User: What surface does this nanobody cover on its target, a lipoprotein from Bacteroidota?

Target: MNNINKTIMFFLSFVLFSCNENLSLNEKDVIKYDYLKPFLISNKTDFEGKHNIDTEDFEFSYEVVNTKRVLNEIDEKAKRESWHKRNLNTNTISYSKEIEIFKSELSLVVVNIKILENDNRIYFEIK

Starting nanobody: DVQLQASGGGSVQAGGSLRLSCVASQNISRFDGVGWYRQVPGSQRERVALIIFGRILYAGSVEGRFTISRDNAKNSIYLQMNNLKPEDSAVYYCRAGLRKIYWGQGTQVTVSS

Folding the sequences together gives this model.
Amino acid sequence: MNNINKTIMFFLSFVLFSCNENLSLNEKDVIKYDYLKPFLISNKTDFEGKHNIDTEDFEFSYEVVNTKRVLNEIDEKAKRESWHKRNLNTNTISYSKEIEIFKSELSLVVVNIKILENDNRIYFEIK
Amino acid sequence: DVQLQASGGGSVQAGGSLRLSCVASQNISRFDGVGWYRQVPGSQRERVALIIFGRILYAGSVEGRFTISRDNAKNSIYLQMNNLKPEDSAVYYCRAGLRKIYWGQGTQVTVSS
């Protein structure tokens, strides 16, 4: 069995064990978290979302016509909603805010935005 | 803080039934994920049944035998376990939440041959 066959068998085994099983999310699933609204702009297409069923993590992405304009719109909305911004590196922007997810319990929510060069797709990781 | 109290475990002969209950300290209608996991000593906790975004997921080994349900008025999550097998013996933990996950303390289920 060559390396290609081992790699295929490994990926199939990983999927079959479902150790990192993900649930596909649509926009309706994500928009119900009101605090995420600054990151879900109206002029977007091809929304893709996923959630690792055994963890608290979300991921979603969508396409836009003008990445720079949309990032500015997100920044304006996030600042208006009191999100704290950090630039992690050239291609990653982080927003954080303490959110009352359940009564009398504040949780720090972090939204990491990743942008790839020459790509019209914006990627979000919610921690 | 959200507290979860699991109960209803016990000892039963193979083929028998048990119903687990989990009571939450807050209104569970706010949770996008509620479920049951189990653990045998020396193994990782494994998912048994989950209600998540209105979808119901079962482990293959329990599908058709176990039924998860929730009663929002009683702040309760249930696991009806029918046709129990010795391999179902474990500590069962309830789970609530998705963006923040809360765990119960567990209830022991023991199925003898």
């Amino acid at each position: 069995m060559n390396n290609i066959n081992k790699t295929i068998m490994f990926f199939l085994s990983f999927v079959l064990f479902s150790c990192n099983e993900n649930l596909s999310l649509n926009e309706k699933d994500v928009i119900k978290y009101d605090y995420l609204k600054p990151f879900l702009i109206s002029n977007k297409t091809d929304f893709e979302g996923k959630h690792n069923i055994d963890t608290e993590d979300f991921e979603f992405s969508y396409e836009v016509v003008n990445t720079k304009r949309v990032l500015n719109e997100i920044d304006e909305k996030a600042k208006r909603e009191s999100w704290h911004k950090r630039n992690l590196n050239t291609n990653t922007i982080s927003y954080s805010k303490e959110i009352e997810i359940f009564k009398s319990e504040l949780s720090l929510v972090v939204v990491n935005i990743k942008i790839l060069e020459n790509d019209n797709r914006i990627y979000f990781e919610i921690k | 803080d959200v507290q979860l109290q699991a109960s209803g475990g016990g000892s039963v002969q193979a083929g028998g039934s048990l119903r687990l209950s989990c009571v939450a300290s807050q209104n569970i209608s706010r949770f996008d994920g509620v479920g049951w996991y189990r653990q045998v000593p020396g193994s990782q906790r494994e998912r048994v049944a989950l209600i998540i975004f209105g979808r119901i997921l079962y482990a293959g080994s329990v599908e058709g035998r176990f039924t998860i349900s929730r009663d929002n008025a009683k702040n309760s999550i249930y696991l009806q376990m029918n046709n129990l097998k010795p391999e179902d013996s474990a500590v069962y933990y309830c789970r609530a939440g998705l963006r923040k996950i809360y765990w119960g303390q567990g209830t022991q289920v023991t199925v003898s041959s």

Reply: CDR2 covers the target's Leu23, Leu25, Asp29 and Tyr33. CDR3 reaches the target's His51 and Glu56, and joins CDR1 around its Phe102. Numbering is sequential along each chain, with no antibody scheme. All structures and binding outcomes here are computed predictions, not measurements.

User: The first candidate has F31I, F53L and Y102F. The binder's Phe31 and Tyr102 touch target Phe102, Tyr102 also hydrogen-bonds to target Glu105, and Phe53 covers target Leu25, Asp29 and Tyr33. Does it hold on more tightly?

Reply: Seemingly not; its predicted grip loosens. No reliable pose emerges, so losing aromatic rings and a hydroxyl is only a possible cause.

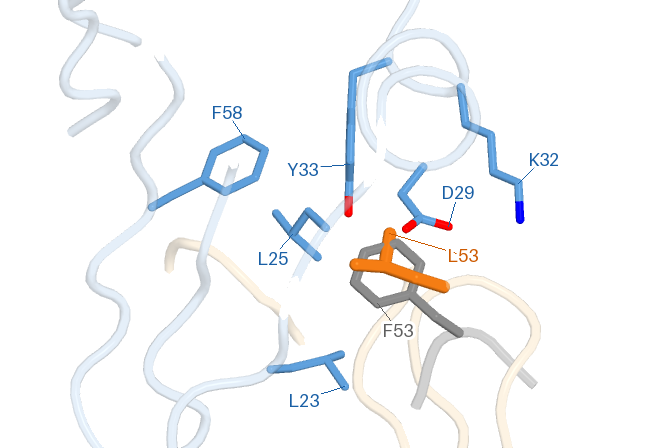
F53L near target Leu25, Asp29 and Tyr33, with the old side chain gray, the new one orange and target residues blue. Here and below, any dashes link polar atoms that lie close in one sampled model; the discussion ignores those that don't recur across predictions.

User: Binder Phe31 touches target Phe102, Arg55 forms a salt bridge with target Asp29, and Arg99 hydrogen-bonds to target Tyr35 and nearby backbone. Briefly: F31E, R55K and R99N, and binding?

Reply: They impair it, by prediction. The placement is again uncertain. A charge beside the target's phenylalanine could hurt, as could losing the arginines, but these effects cannot be separated.

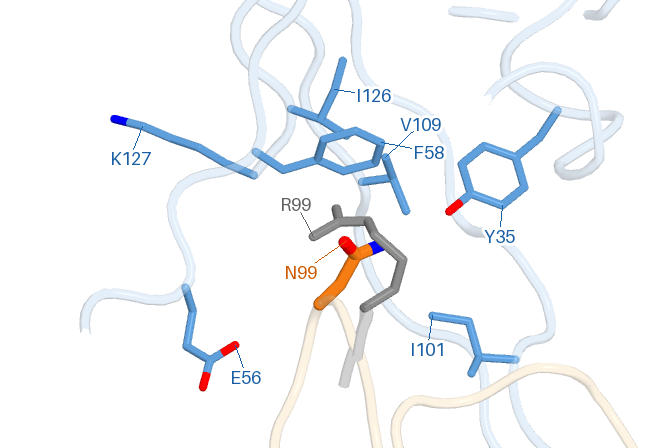
R99N near target Tyr35, Glu56 and Lys127.

User: Binder Gly33, in CDR1, has no lasting target contact. How does G33S compare with the starting design in affinity?

Reply: It is predicted to outperform it by far, and becomes the current lead. The new serine hydrogen-bonds to target Glu56, and binder Gln26 and Arg30 settle against target Phe102, although Arg99 loses some contacts. Serine probably helps by offering the carboxylate a small donor, or by steadying a loop that glycine leaves flexible.

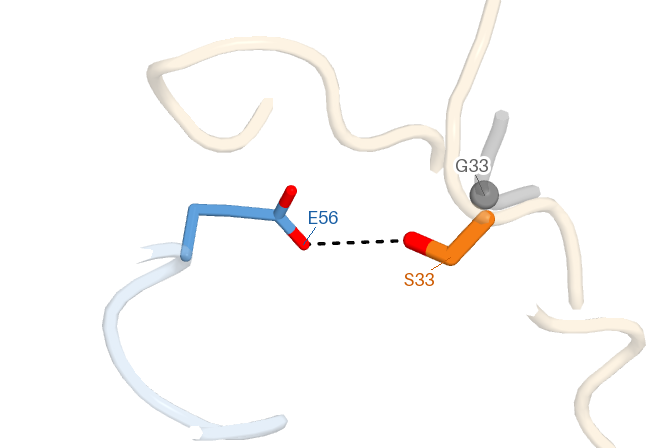
G33S beside target Glu56.

User: Binder Phe53 now touches target Leu23, Leu25, Asp29 and His51, Leu98 touches target Phe102, and Lys100 pairs with target Glu105. Any binding penalty from F53Y, L98F and K100R?

Reply: None; the prediction is a bonus, and this becomes the current lead. Binder Tyr53 adds contact with target Lys32 and hydrogen-bonds to target Tyr33 and His51. Binder Phe98 spans target Ile101 and Phe102, while Arg100 only grazes target Glu56. Broader ring contact may explain the gain, though no mutation can claim it alone. Binder Ser33 loses its hydrogen bond, so that bond appears dispensable.

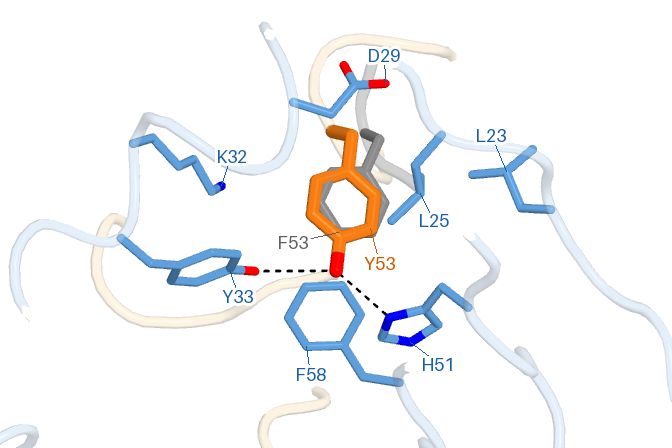
F53Y among target Leu25, Lys32, Tyr33 and His51.

User: Binder Gly97, in CDR3, just brushes target Glu56. Tag G97A: better, worse or tie?

Reply: A predicted tie, so the current lead stays. The added methyl rests against target Glu56, but binder Gln26 lets go of target Lys103. Gains and losses may cancel.

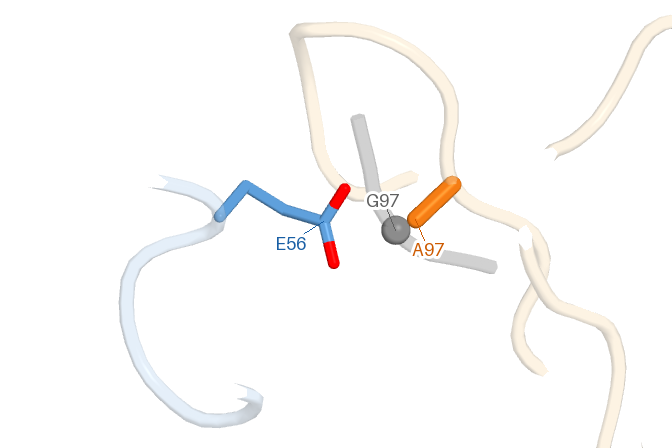
G97A beside target Glu56.

User: Binder Tyr53 sits among target Leu25, Lys32, Tyr33 and His51, and Arg55 pairs with target Asp29. Does a candidate with Y53N and R55Y hold on more tightly?

Reply: Seemingly not; its modelled grip loosens. Binder Asn53 keeps the hydrogen bonds to target Tyr33 and His51 but covers less surface, and Tyr55 offers target Asp29 a neutral hydrogen bond in place of a salt bridge. Polar contacts alone apparently cannot replace both the ring and the charge.

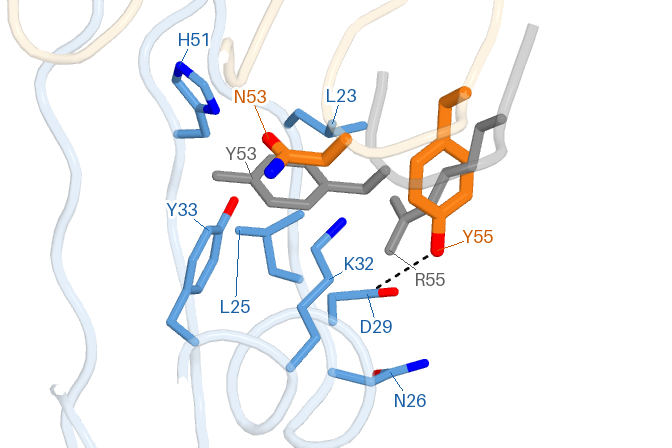
Y53N and R55Y near target Leu23, Asp29, Tyr33 and His51.

User: Binder Gln26 lies against target Phe102 and bonds to the backbone of target Lys103, while Leu57 skims target Ile53. Briefly: Q26D with L57I, and binding?

Reply: They impair it badly in the prediction. Binder Ile57 reaches target Leu23, but Asp26 hardly meets either former partner. Aspartate is shorter, lacks the amide donor and brings negative charge toward target Glu105, making it a plausible but unproven cause.

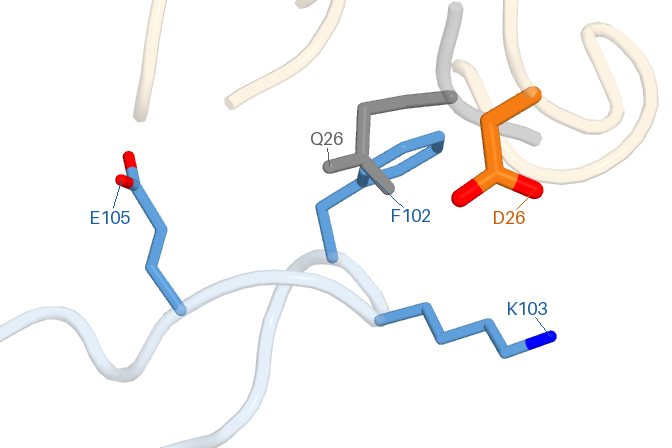
Q26D near target Phe102, Lys103 and Glu105.

User: Binder Ile52 touches target Leu23 and Ile53, and binder Tyr53 hydrogen-bonds to target Tyr33 and His51. How does I52V with Y53F compare with the current lead?

Reply: It matches it closely in predicted affinity and is not kept. Binder Val52 touches target Leu23 and His51. Binder Phe53 loses the hydrogen bonds but still covers target Leu23, Leu25, Tyr33 and His51, suggesting that the ring matters more than its hydroxyl.

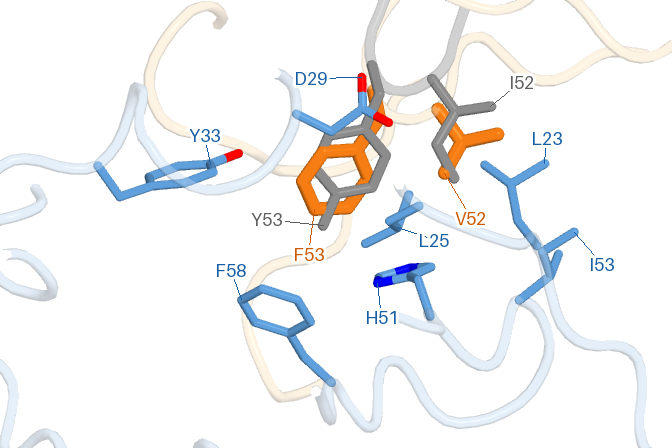
Y53F and I52V near target Leu23, Leu25, Tyr33 and His51.

User: Binder Phe31 touches target Phe102, Asp32 hydrogen-bonds to target Tyr33 but sits near target Glu56, and Tyr53 spans target Leu25 to His51. Any penalty from F31G, D32G and Y53W?

Reply: Yes, a large predicted penalty. Binder Trp53 reaches further, to target Val30 and Phe58, while the glycines give up most of their predecessors' contacts. Stripping adjacent side chains may loosen CDR1, though the bulkier ring could also be responsible.

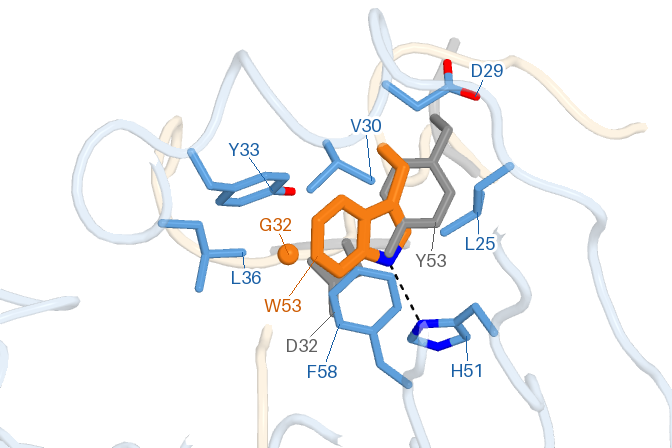
Y53W and D32G near target Val30, Tyr33, His51 and Phe58.

User: Binder Ser33 and Ile101 both lightly touch target Glu56, and the latter also skims target Ile53 and Asp54. Tag S33I with I101K: better, worse or tie?

Reply: Much worse, as computed. Binder Lys101 gains a salt bridge with target Glu56, while Ile33 only grazes target His51, and binder Gln26 leaves target Lys103. Perhaps branched isoleucine fits poorly where serine sits. A new salt bridge does not guarantee a gain.

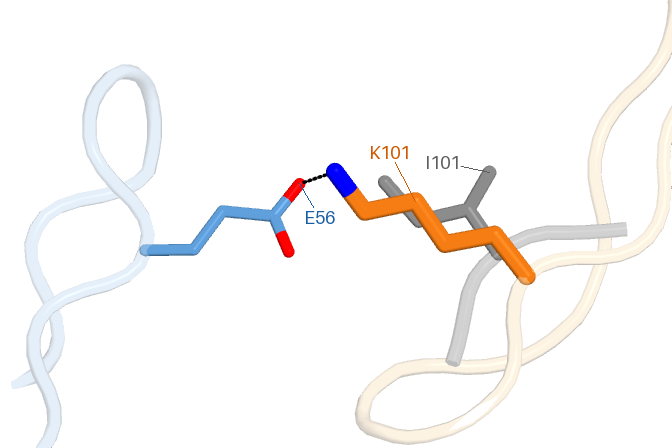
I101K beside target Glu56, with the old binder laid onto the new pose.

User: Binder Ile52 rests on target Leu23 and Ile53. Does the I52V candidate, with no other mutation, hold on more tightly?

Reply: Seemingly not; its predicted grip stays similar, and isoleucine remains. Valine keeps target Leu23 and loses target Ile53, so the extra carbon appears to contribute little.

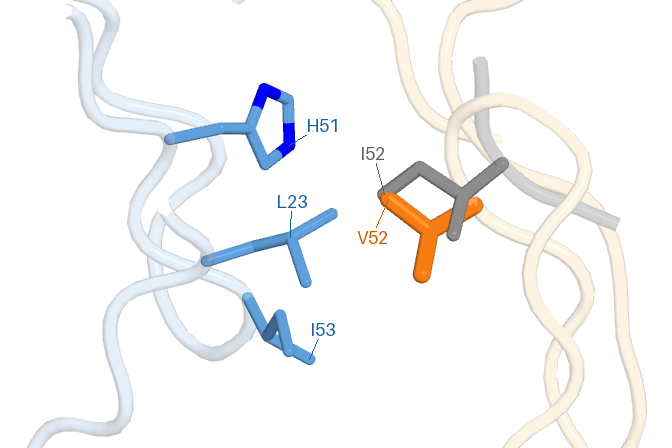
I52V near target Leu23, His51 and Ile53.

User: Binder Asp32 contacts target Tyr33 and His51, close to the like charge of target Glu56, which binder Gly97 brushes. Briefly: D32S with G97A, and binding?

Reply: They improve it in the prediction, giving a new current lead. Binder Ser32 hydrogen-bonds to target Glu56, Ala97 rests against that glutamate, and the backbone of binder Ser29 and Phe31 bonds to target Lys32. Since G97A alone ties, the gain probably comes from replacing a repelling charge with a donor, perhaps with help from the alanine.

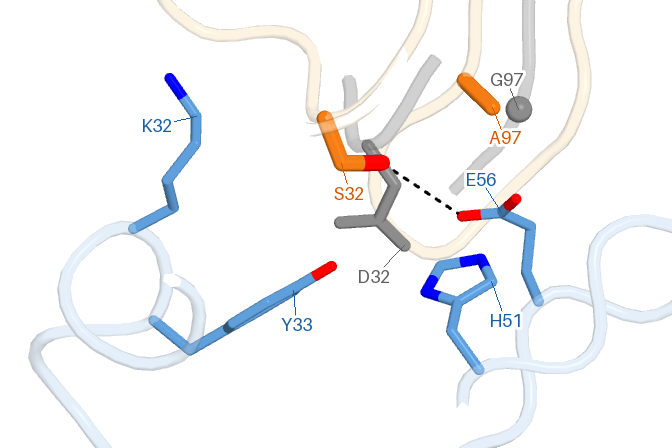
D32S and G97A near target Lys32, Tyr33, His51 and Glu56.

User: Binder Tyr53 still bonds to target Tyr33 and His51, and Arg55 to target Asp29. Binder Arg99 now lies along target Ile101 and Val109, bonding to target Ser107 and the backbone of Leu108 and Lys127. How does a candidate with Y53I, R55S and R99N compare with the current lead?

Reply: It falls far short in predicted affinity. Binder Ile53 keeps only target Asp29, Ser55 has no stable partner, and Asn99 makes only glancing contacts. The smaller side chains probably cannot reach far enough, though their separate costs are unknown.

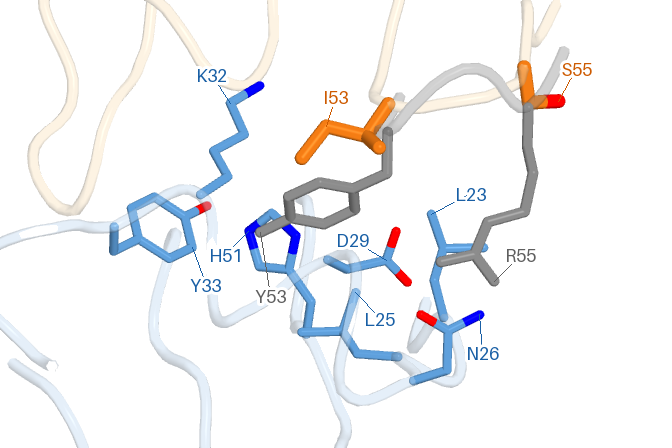
Y53I and R55S near target Leu23, Asp29, Tyr33 and His51.

User: Binder Leu50 touches target Ile53, binder Tyr53 covers the patch around target Tyr33, and Phe98 contacts target Lys32, Tyr33, Tyr35, Ile101 and Phe102. Any penalty from L50S, Y53R and F98Y?

Reply: Yes, a heavy one is predicted, and the nanobody sits differently. Binder Ser50 and Tyr98 find no lasting partners, while Arg53 bonds to the backbone of target Glu56. Making all these sites more polar may undo the hydrophobic fit behind the earlier pose.

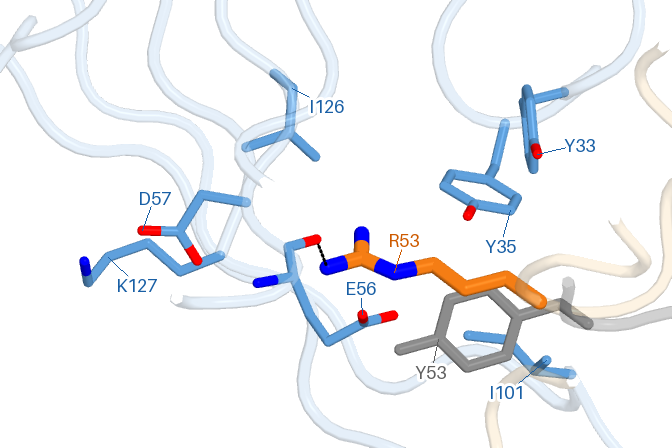
Y53R near target Tyr33, Tyr35 and Glu56, with the old binder laid onto the new pose.

User: Binder Tyr53 fits between target Leu25, Tyr33 and His51, and Ala97 lies against target Glu56. Tag Y53W with A97K: better, worse or tie?

Reply: Far worse by prediction, with no dependable pose to explain it. Both mutations add bulk, so crowding is possible. Tryptophan appears only alongside other mutations, leaving its own effect uncertain.

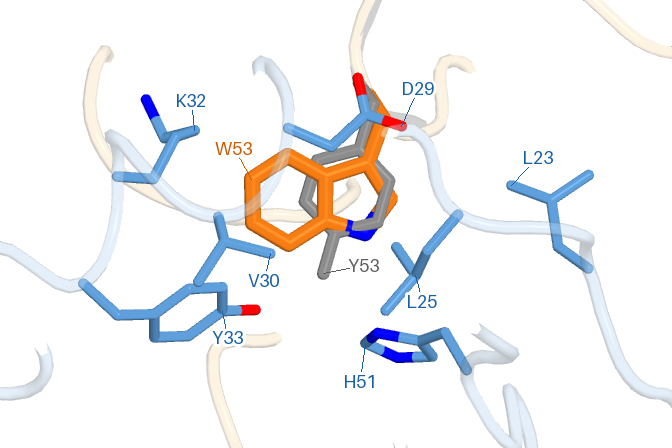
Y53W near target Leu25, Tyr33 and His51, with the variant laid onto the earlier design's pose.

User: Binder Ile28, in CDR1, has no regular contact with the target. Does the I28L candidate hold on more tightly?

Reply: Seemingly not; its modelled grip stays similar, and the current lead stands. Leucine also stays clear of the target, which probably explains why the swap matters so little.

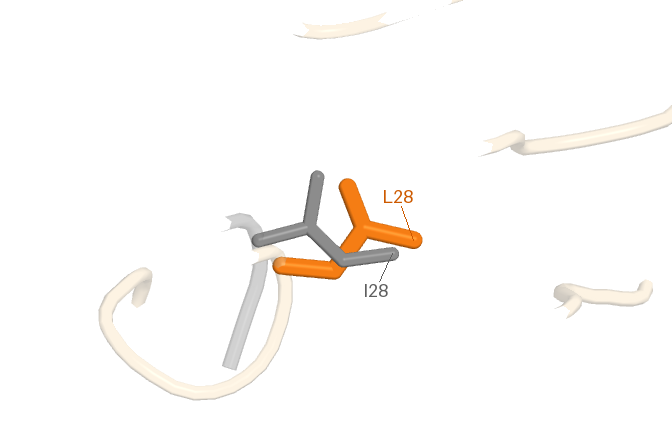
I28L, with no target residue close enough to be drawn.

User: Binder Arg99 lies along target Ile101 and Val109 and bonds to target Ser107, Leu108 and Lys127. Briefly: R99K and binding?

Reply: No appreciable predicted effect, so arginine stays. Lysine keeps the nonpolar contacts and the bond to the backbone of target Leu108 but loses the other bonds. A long, positive side chain seems to suffice.

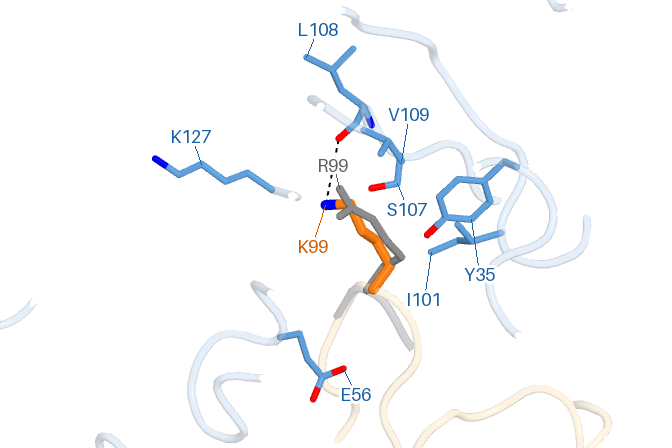
R99K near target Ile101, Ser107, Leu108 and Val109.

User: Which design is best overall, and what does this target want from a binder?

Reply: The best carries D32S, G33S, F53Y, G97A, L98F and K100R. It is predicted to bind far better than the start, with a confidently modelled interface.

Final nanobody: DVQLQASGGGSVQAGGSLRLSCVASQNISRFSSVGWYRQVPGSQRERVALIIYGRILYAGSVEGRFTISRDNAKNSIYLQMNNLKPEDSAVYYCRAAFRRIYWGQGTQVTVSS

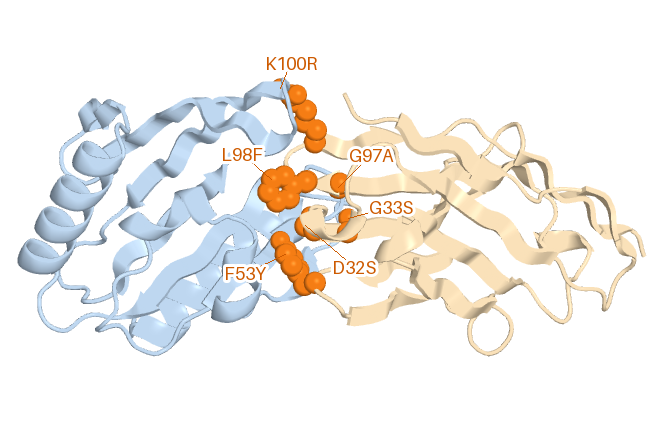
The final complex, target pale blue and binder pale orange, with side chains that differ from the start as orange spheres.

The predictions favor small, neutral hydroxyl side chains at binder positions 32 and 33, near target Glu56, with serine at 33 the clearest single gain. They favor tyrosine or phenylalanine at binder position 53, against target Leu25, Tyr33 and His51, and arginine at 55, paired with target Asp29.

Around target Phe102, the favored design gathers binder Gln26, Phe31, Phe98 and Tyr102, with binder Arg100 forming a salt bridge to target Glu105. Binder position 99 accepts arginine or lysine, and positions 28, 52 and 97 tolerate the conservative swaps tried.

The predictions discourage an acid at binder position 26 or 32, losing the ring at 31 or 53, shortening 55 or 99, and adding bulk at 33 or 97. These warnings come from combined mutations, so each is tentative for its individual position.